# Reshaping a nanobody against a NifU-family protein

The binder covers a mostly helical surface on the SUF system FeS assembly protein (NifU family) from Candidatus Pelagibacteraceae. The patch combines helices near the start, middle and end of the chain with adjoining loops, and mixes hydrophobic with polar side chains.

Target sequence: MSEIGIYQQTILEHSKNPLNFKSLKTCTHQANGNNPLCGDKVEIFTNIKNDINDEICFQGAGCAISIASASILTKVLNKKSVQDSKNILENFIKMVENKEFNFDLLNNEEKTLLMTFSELQKFPMRSKCATMSWSTFNAALNRDNYNTEAKV

Starting nanobody: QVQLQESGGGLVQAGGSLKLSCTASGLDDSIDTLGWFRQIARKKREFVASINLIFKTPNYLDSVKGRFIISRDDAKNTLYLQMNSLKPEDTAVYYCAASGAFDETDKPEVYAYWGQGTQVTVSS

The two are predicted to dock like this:
């Protein structure tokens, strides 16, 4: 199976069996995100203790890419510091937007998971499906909400 | 709006080859998959092959794997099906189809747009 076929399979696996797919009754940070263009919605829950993501969970509905991206987010950012999380999410968004990026803070497994979405650069709608949960996580850090509303 | 038009069907002897074309217009970012289906009269449409437009990964019906090749020319917005080593059981009307689905692309129910079909007849 080619590297590209592995990326597609990873998206399918994470969309069918998403990690940490649940809500939290109590959490320190939470946000809702939506993409009205494709109808995707996500809720991000995180418990941040001593500047570390102690637990990250999500609920959501939408396309396979959006669900898989949120699932992978919860795995990769688990137990990362808030500052490392911001670095990682900024570079993930840069990668999907075809900008210069680096994943210096990630091990090889984590890099491979995020590179799954590297082929989306040419597909603006699917790029937004992939980045929505990451932008929503960033909003959760600020105790705000994320909306991909028309950005004029 | 999405419009699909097949061409390239015809009569061929067993063991021969044909190349089907499907010109697609009006594709937007919501379409993730293009596929080929075939239908023998009064039977359900049978999956033949599909290709994901993002990852360019093909999927094939087992009985055509190794004989048929799905491909796409992005510049011409044209989907192809190269059919080699044709057998009489490949005789059918072949349809091009488009889907926004990322999964279950071997099921006709996930395809929203269909061409009119082109007849392929394989004589023994």
């Amino acid at each position: 199976m080619s590297e590209i076929g592995i990326y597609q399979q990873t998206i399918l696996e994470h969309s069918k069996n998403p990690l940490n797919f649940k809500s939290l009754k109590t959490c320190t940070h939470q946000a809702n995100g939506n993409n009205p263009l494709c109808g995707d919605k996500v809720e991000i829950f995180t418990n941040i203790k001593n500047d570390i993501n102690d637990e990250i969970c999500f609920q959501g509905a939408g396309c396979a890419i959006s669900i898989a991206s949120a699932s992978i987010l919860t795995k990769v950012l688990n137990k990362k510091s808030v500052q490392d999380s911001k670095n990682i999410l900024e570079n993930f968004i840069k990668m999907v937007e075809n900008k210069e990026f680096n994943f210096d803070l990630l091990n090889n497994e984590e890099k491979t998971l995020l590179m799954t979405f590297s082929e989306l650069q040419k597909f603006p709608m699917r790029s937004k499906c992939a980045t929505m949960s990451w932008s929503t996580f960033n909003a959760a850090l600020n105790r705000d909400n994320y909306n991909t509303e028309a950005k004029v | 709006q999405v419009q699909l038009q097949e061409s390239g069907g015809g009569l061929v002897q067993a063991g021969g080859s044909l190349k089907l074309s499907c010109t697609a217009s009006g594709l937007d970012d919501s379409i993730d998959t293009l596929g080929w289906f075939r239908q023998i009269a009064r039977k359900k449409r049978e999956f033949v092959a599909s290709i994901n437009l993002i990852f360019k990964t093909p999927n094939y019906l087992d009985s055509v794997k190794g004989r048929f090749i799905i491909s796409r020319d992005d510049a011409k917005n044209t989907l192809y099906l190269q059919m080699n080593s044709l057998k009489p059981e490949d005789t059918a009307v072949y349809y091009c189809a488009a889907s926004g689905a990322f999964d279950e692309t071997d099921k006709p129910e996930v395809y929203a747009y269909w061409g009119q079909g082109t007849q392929v007849t394989v004589s023994s």

Every structure here is predicted, and every binding outcome is computed from those structures rather than measured. Each mutant is compared with the parent sequence, the best design so far. Replacements are always in the binder, which is numbered sequentially rather than by an antibody scheme.

## Mutant 1

If we introduce glutamate in place of Asp32 and tyrosine in place of Ile54, does binding go down?

Prediction: Yes, it drops sharply. In the parent sequence, Asp32 in CDR1 forms a salt bridge with target Arg126, and Ile54 in CDR2 rests against target Glu119, Leu120, Phe123 and Arg126. Both replacements are larger and may crowd this area, but the mutant cannot be placed reliably.

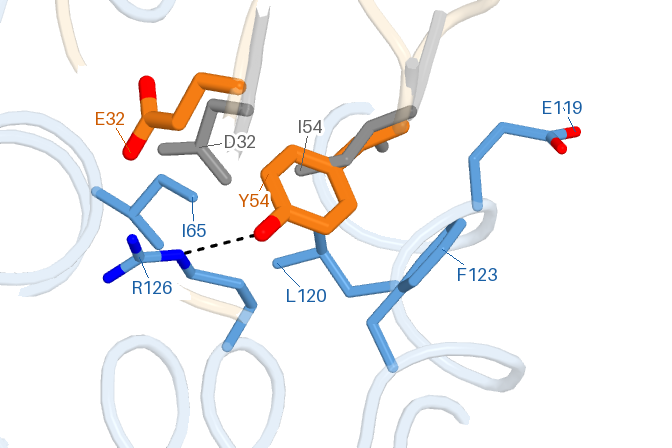
Glu32 and Tyr54 with target Glu119, Leu120, Phe123 and Arg126, showing old side chains in gray, new ones in orange and the target in blue. These views use one predicted model apiece and draw its polar contacts as dashes; the text goes by what most predictions agree on, which may be fewer bonds.

## Mutant 2

Do aspartate in place of Asn52 and alanine in place of Leu53 damage the interface?

Prediction: Yes, binding likely suffers. In CDR2, Asn52 lies against target Gln8 and Leu53 grazes target Phe123. Added charge or lost hydrophobic bulk could be responsible, though the mutant's position is uncertain.

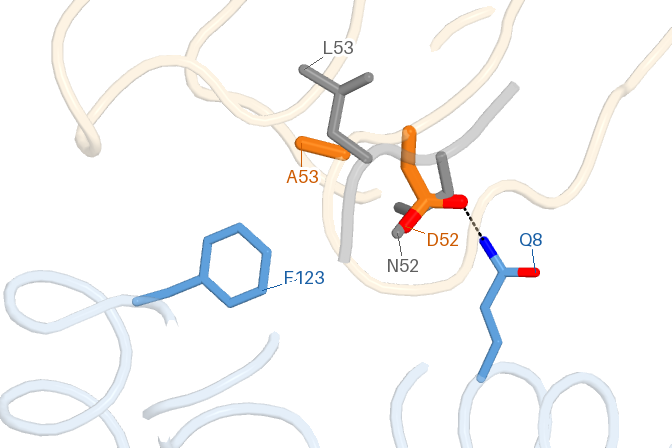
Asp52 and Ala53 with target Gln8 and Phe123.

## Mutant 3

Could tyrosine in place of Gly100 and leucine in place of Phe102 weaken the interaction?

Prediction: Yes, they likely weaken it. In CDR3, Gly100 skims target Arg126, while Phe102 spans target Gln8, Ile11, Leu12, Ala64 and Ile65. Leucine may cover that largely hydrophobic patch less well, but no dependable model shows this.

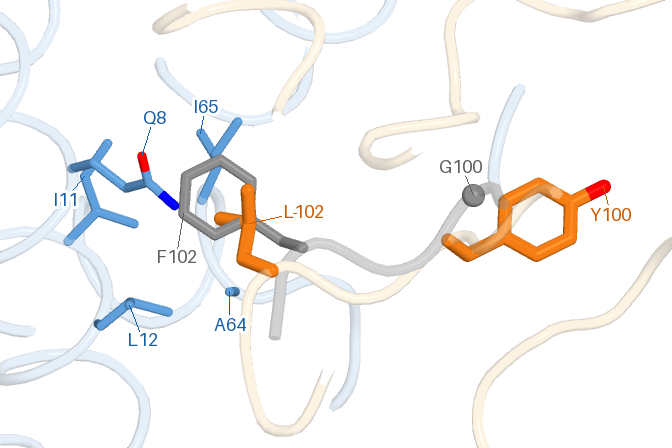
Tyr100 and Leu102 with target Gln8, Ile11, Leu12, Ala64 and Ile65.

## Mutant 4

Does binding get worse or better with glutamate in place of Asp29 and leucine in place of Phe55?

Prediction: Much worse, most likely. Asp29 in CDR1 touches target Met125, and Phe55 in CDR2 nestles among target Ile4, Tyr7, Gln8, Ile11 and Glu119. No clear binding arrangement emerges; losing that broad ring is one plausible cause.

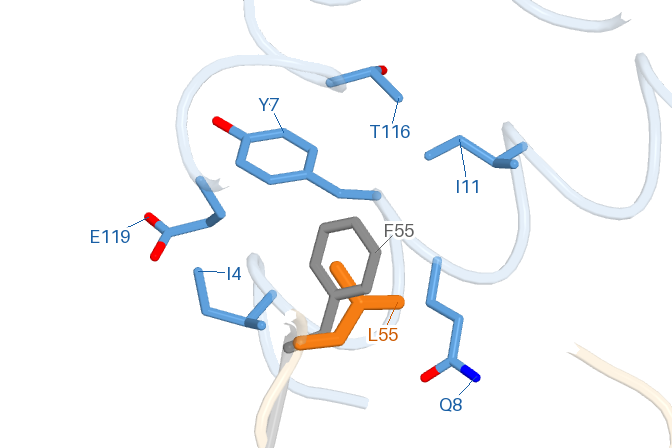
Leu55, overlaid on the parent's pose, with target Ile4, Tyr7, Gln8 and Ile11.

## Mutant 5

Do asparagine in place of Asp29 and aspartate in place of Asn52 leave binding intact?

Prediction: No, they impair it severely, leaving no trustworthy pose. The shapes that meet target Met125 and Gln8 hardly change, so charge or hydrogen bonding may matter. Both mutants carrying Asp52 fare poorly, but neither isolates it.

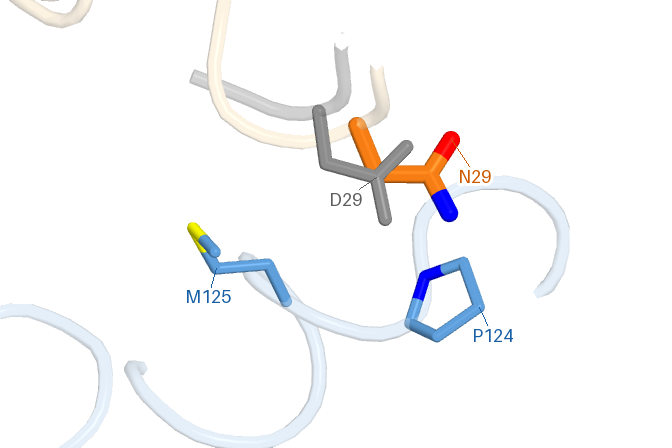
Asn29 with target Pro124 and Met125.

## Mutant 6

How do leucine in place of Asp32 and arginine in place of Gly100 affect the bound state?

Prediction: It is stabilised. Leu32 trades the salt bridge for packing against target Arg126, whose long side chain offers nonpolar surface. Arg100 hydrogen-bonds to the same residue through its own backbone. Binder Asp29 also gains contact with target Phe123 and Pro124, and binder Leu53 settles against Phe123. Closer packing seems to outweigh the lost charge pair. This mutant becomes the parent sequence.

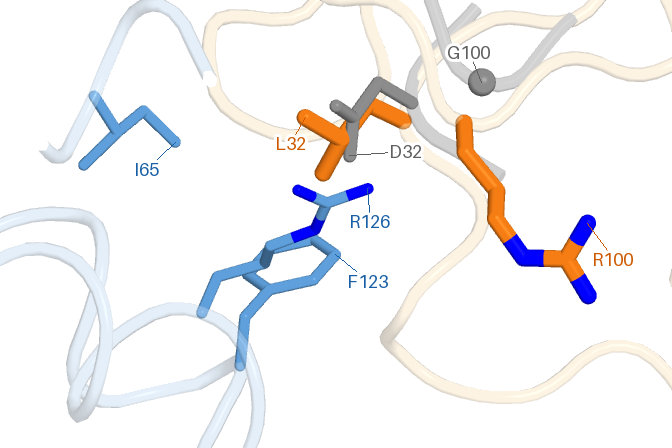
Leu32 and Arg100 with target Ile65, Phe123 and Arg126.

## Mutant 7

With methionine in place of Asp29 and glutamate in place of Leu32, does binding go down?

Prediction: Yes, it drops. Glu32 restores a salt bridge to target Arg126. Met29 reaches target Cys38 and Arg126, but gives up Phe123, Pro124 and Asp29's hydrogen bond to the Met125 backbone. Binder Ser30, Leu53 and Ile54 also lose contacts, which the salt bridge apparently cannot offset.

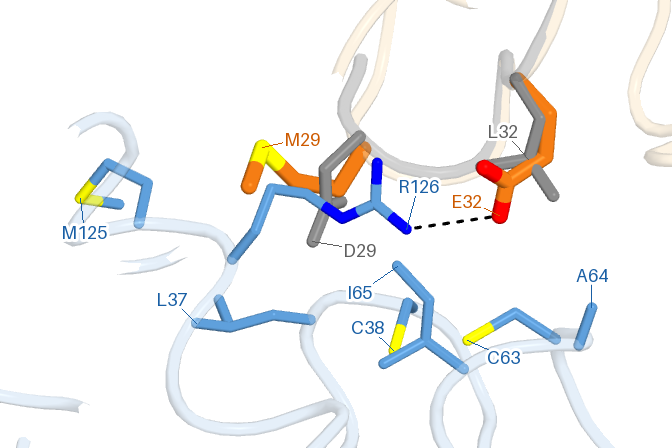
Met29 and Glu32 with target Cys38, Met125 and Arg126, with the parent overlaid on the new pose.

## Mutant 8

Do methionine in place of Phe102 and glutamate in place of Asp103 damage the interface?

Prediction: No, they likely benefit binding. Met102 keeps target Ile11, Leu12 and Ile65 but releases Gln8 and Ala64. Glu103 only brushes target Leu12 and Ala64, losing Asp103's salt bridge to Lys16. Flexible methionine may suit the hydrophobic patch, but the contacts do not explain the gain. Both replacements join the parent sequence.

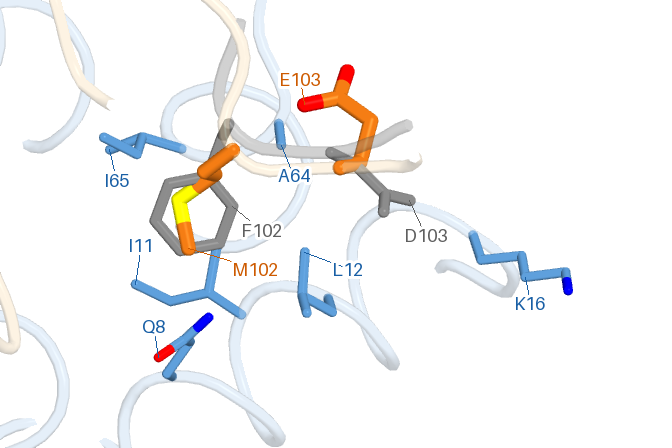
Met102 and Glu103 with target Ile11, Leu12, Lys16, Ala64 and Ile65.

## Mutant 9

Could tryptophan in place of Asp29 and methionine in place of Phe55 weaken the interaction?

Prediction: Yes, likely by a lot, and the mutant's placement is unresolved. Tryptophan may be too bulky where Asp29 bonds to the target's Met125 backbone, and methionine lacks the flat ring that lies against target Tyr7 and Ile11.

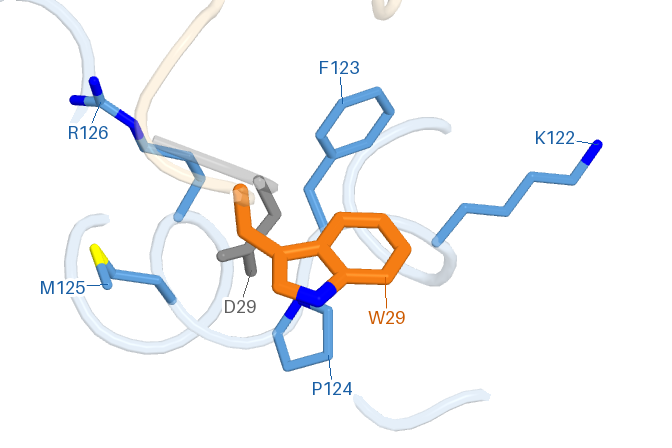
Trp29, overlaid on the parent's pose, with target Phe123, Pro124 and Met125.

## Mutant 10

Is binding worse or better with glutamine in place of Asp29 and valine in place of Leu53?

Prediction: Worse, most likely. Gln29 keeps the hydrogen bond to target Met125 but leaves Phe123, which the shorter Val53 scarcely reaches. Binder Ile54 and Met102 gain contacts, yet the looser hold on Phe123 may matter more.

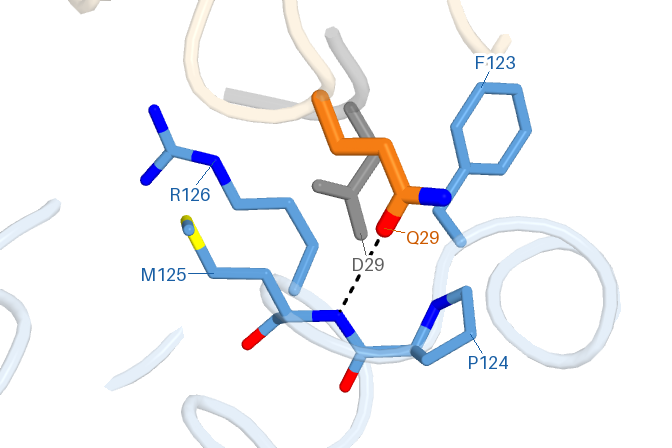
Gln29 with target Phe123, Pro124 and Met125.

## Mutant 11

Do phenylalanine in place of Asp29 and glutamine in place of Arg100 leave binding intact?

Prediction: No, they impair it greatly, with no reliable pose. Phenylalanine's side chain cannot make Asp29's hydrogen bond to target Met125. Glutamine could in principle keep the backbone bond to target Arg126, but neither replacement is tested alone.

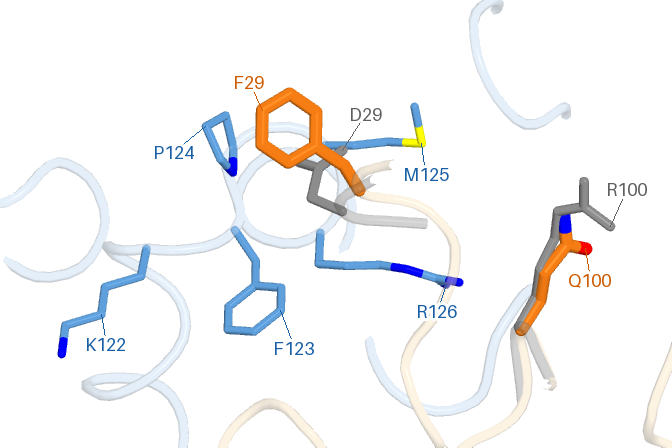
Phe29 and Gln100, overlaid on the parent's pose, with target Phe123, Met125 and Arg126.

## Mutant 12

What do asparagine in place of Ser30 and isoleucine in place of Leu32 do to the bound state?

Prediction: It is essentially unaltered. Like serine, Asn30 touches target Met125 and bonds through its backbone to Arg126. Ile32 preserves the nonpolar contact with Arg126. The parent sequence stays.

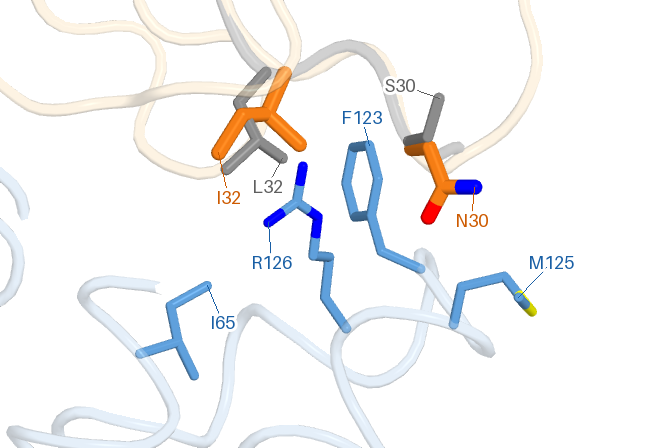
Asn30 and Ile32 with target Met125 and Arg126.

## Mutant 13

If we put proline in place of Ile54 and glycine in place of Arg100, does binding go down?

Prediction: Yes, steeply. Pro54 retains target Leu120 and Phe123 but loses Glu119. Gly100 keeps the backbone bond to target Arg126, and binder Glu103 gains a hydrogen bond to target Ser15. Such modest changes hardly explain the drop; proline may strain CDR2, or glycine may loosen CDR3.

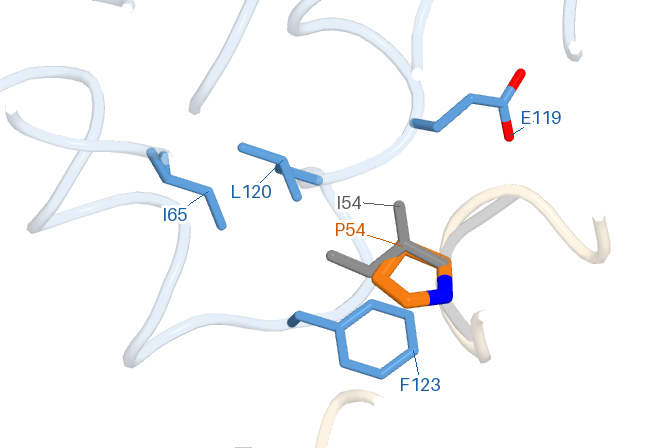
Pro54 with target Glu119, Leu120 and Phe123.

## Mutant 14

Do histidine in place of Leu32 and leucine in place of Ile54 damage the interface?

Prediction: Yes, binding likely suffers badly, and the pose is uncertain. Histidine brings a polar ring to where Leu32 meets target Arg126. Leucine is the milder change, shifting a branch point beside target Leu120 and Phe123.

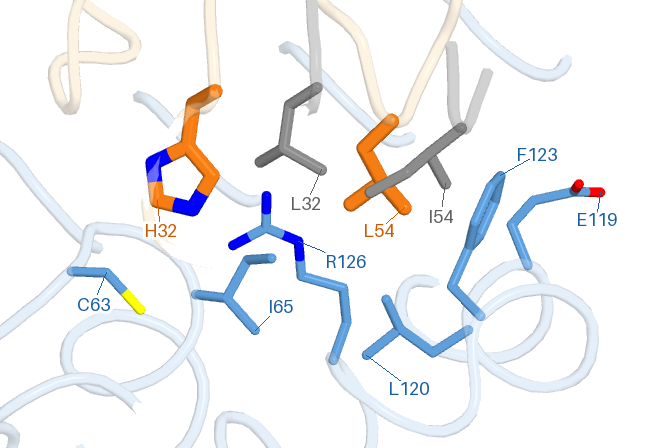
His32 and Leu54 with target Leu120, Phe123 and Arg126.

## Mutant 15

Could phenylalanine in place of Ile31 and leucine in place of Ile54 weaken the interaction?

Prediction: Unlikely; they should strengthen it. Phe31 in CDR1, like isoleucine, only grazes target Phe123, and Leu54 keeps target Glu119, Leu120 and Phe123. The new contacts lie nearby: binder Asp28 meets target Met125, and binder Leu32 meets Phe123, suggesting that CDR1 sits more snugly. Leu54's presence here points to His32 as the previous mutant's problem. This becomes the parent sequence.

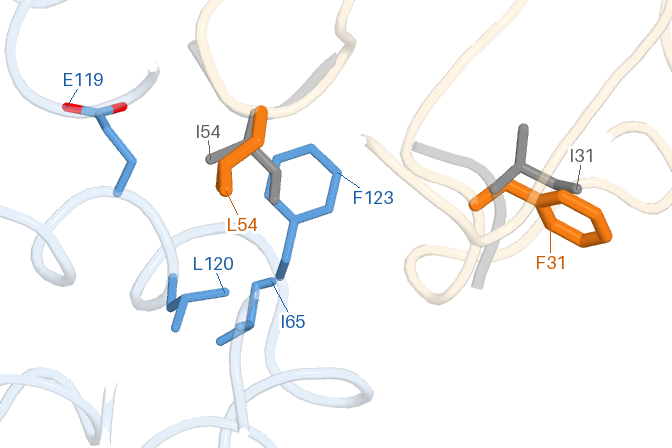
Phe31 and Leu54 with target Glu119, Leu120 and Phe123.

## Mutant 16

Does binding get worse or better with asparagine in place of Ser30 and leucine in place of Met102?

Prediction: Far worse, most likely. Asn30 keeps serine's contacts and adds packing against target Arg126. Leu102 holds only target Ile65, losing Ile11 and Leu12. Since mutant 12 tolerates Asn30, leucine's shorter reach is the likelier cause.

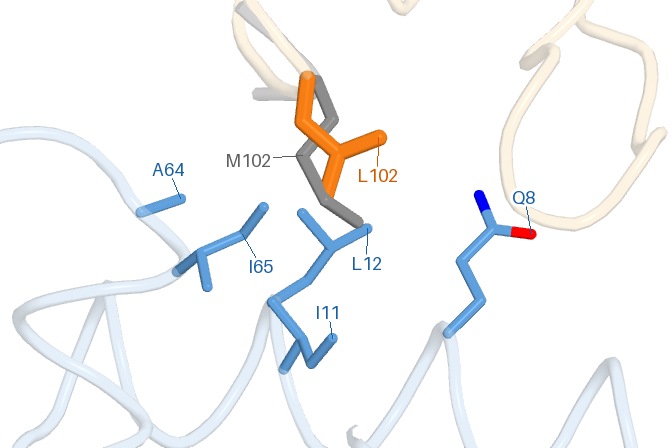
Leu102 with target Ile11, Leu12 and Ile65.

## Mutant 17

Do asparagine in place of Asp29 and phenylalanine in place of Leu32 leave binding intact?

Prediction: No, they impair it heavily, and no convincing pose remains. Asparagine removes the charge beside the target's Met125 backbone, while phenylalanine may overfill Leu32's space against target Phe123 and Arg126.

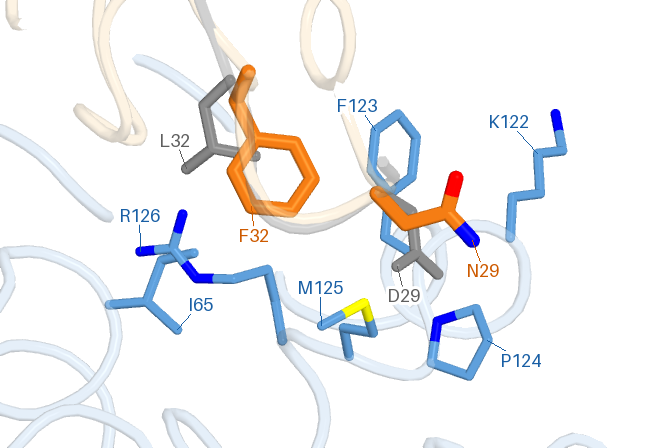
Asn29 and Phe32, overlaid on the parent's pose, with target Phe123, Met125 and Arg126.

## Mutant 18

How do tyrosine in place of Leu54 and histidine in place of Glu103 affect the bound state?

Prediction: It is strongly destabilised, and its geometry is unclear. Histidine alters Glu103's contact site at target Ala64. Tyrosine, also present in mutant 1, may be too large beside target Leu120 and Phe123.

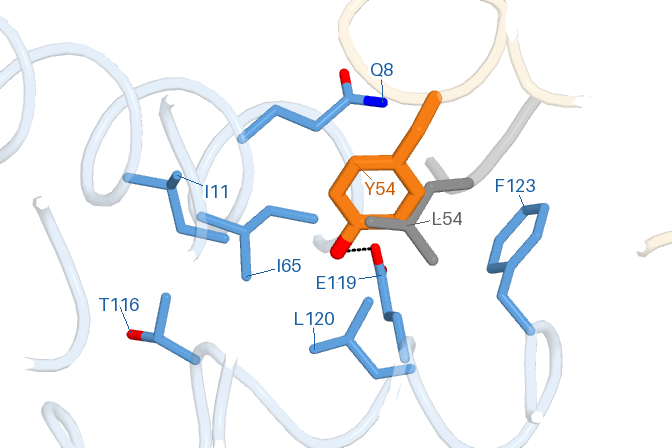
Tyr54 with target Glu119, Leu120 and Phe123.

## What this target wants

The best design is mutant 15, carrying Phe31, Leu32, Leu54, Arg100, Met102 and Glu103. Its interface is modelled with confidence, and it is predicted to bind far better than the starting nanobody.

Final sequence: QVQLQESGGGLVQAGGSLKLSCTASGLDDSFLTLGWFRQIARKKREFVASINLLFKTPNYLDSVKGRFIISRDDAKNTLYLQMNSLKPEDTAVYYCAASRAMEETDKPEVYAYWGQGTQVTVSS

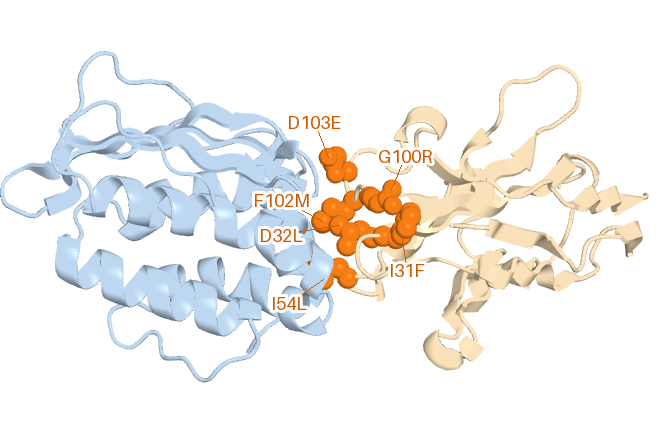
The final complex, with the target pale blue, the binder pale orange and side chains that differ from the start as orange spheres.

Replacements come in pairs, so individual preferences are inferences. Around target Phe123, the predictions favor medium aliphatic side chains: leucine or isoleucine at binder positions 32 and 54, and leucine at 53. They favor Asp29 bonding to the target's Met125 backbone, and backbone bonds from binder positions 30 and 100 to target Arg126. Along the target's first helix, they favor binder Asn52 and Thr57 at Gln8, Phe55 against Tyr7 and Ile11, and Met102 spanning Ile11, Leu12 and Ile65.

The starting salt bridges appear dispensable. The predictions argue against replacing binder Asp29 or Phe55, and against aspartate at 52, rings or glutamate at 32, tyrosine or proline at 54, and leucine at 102.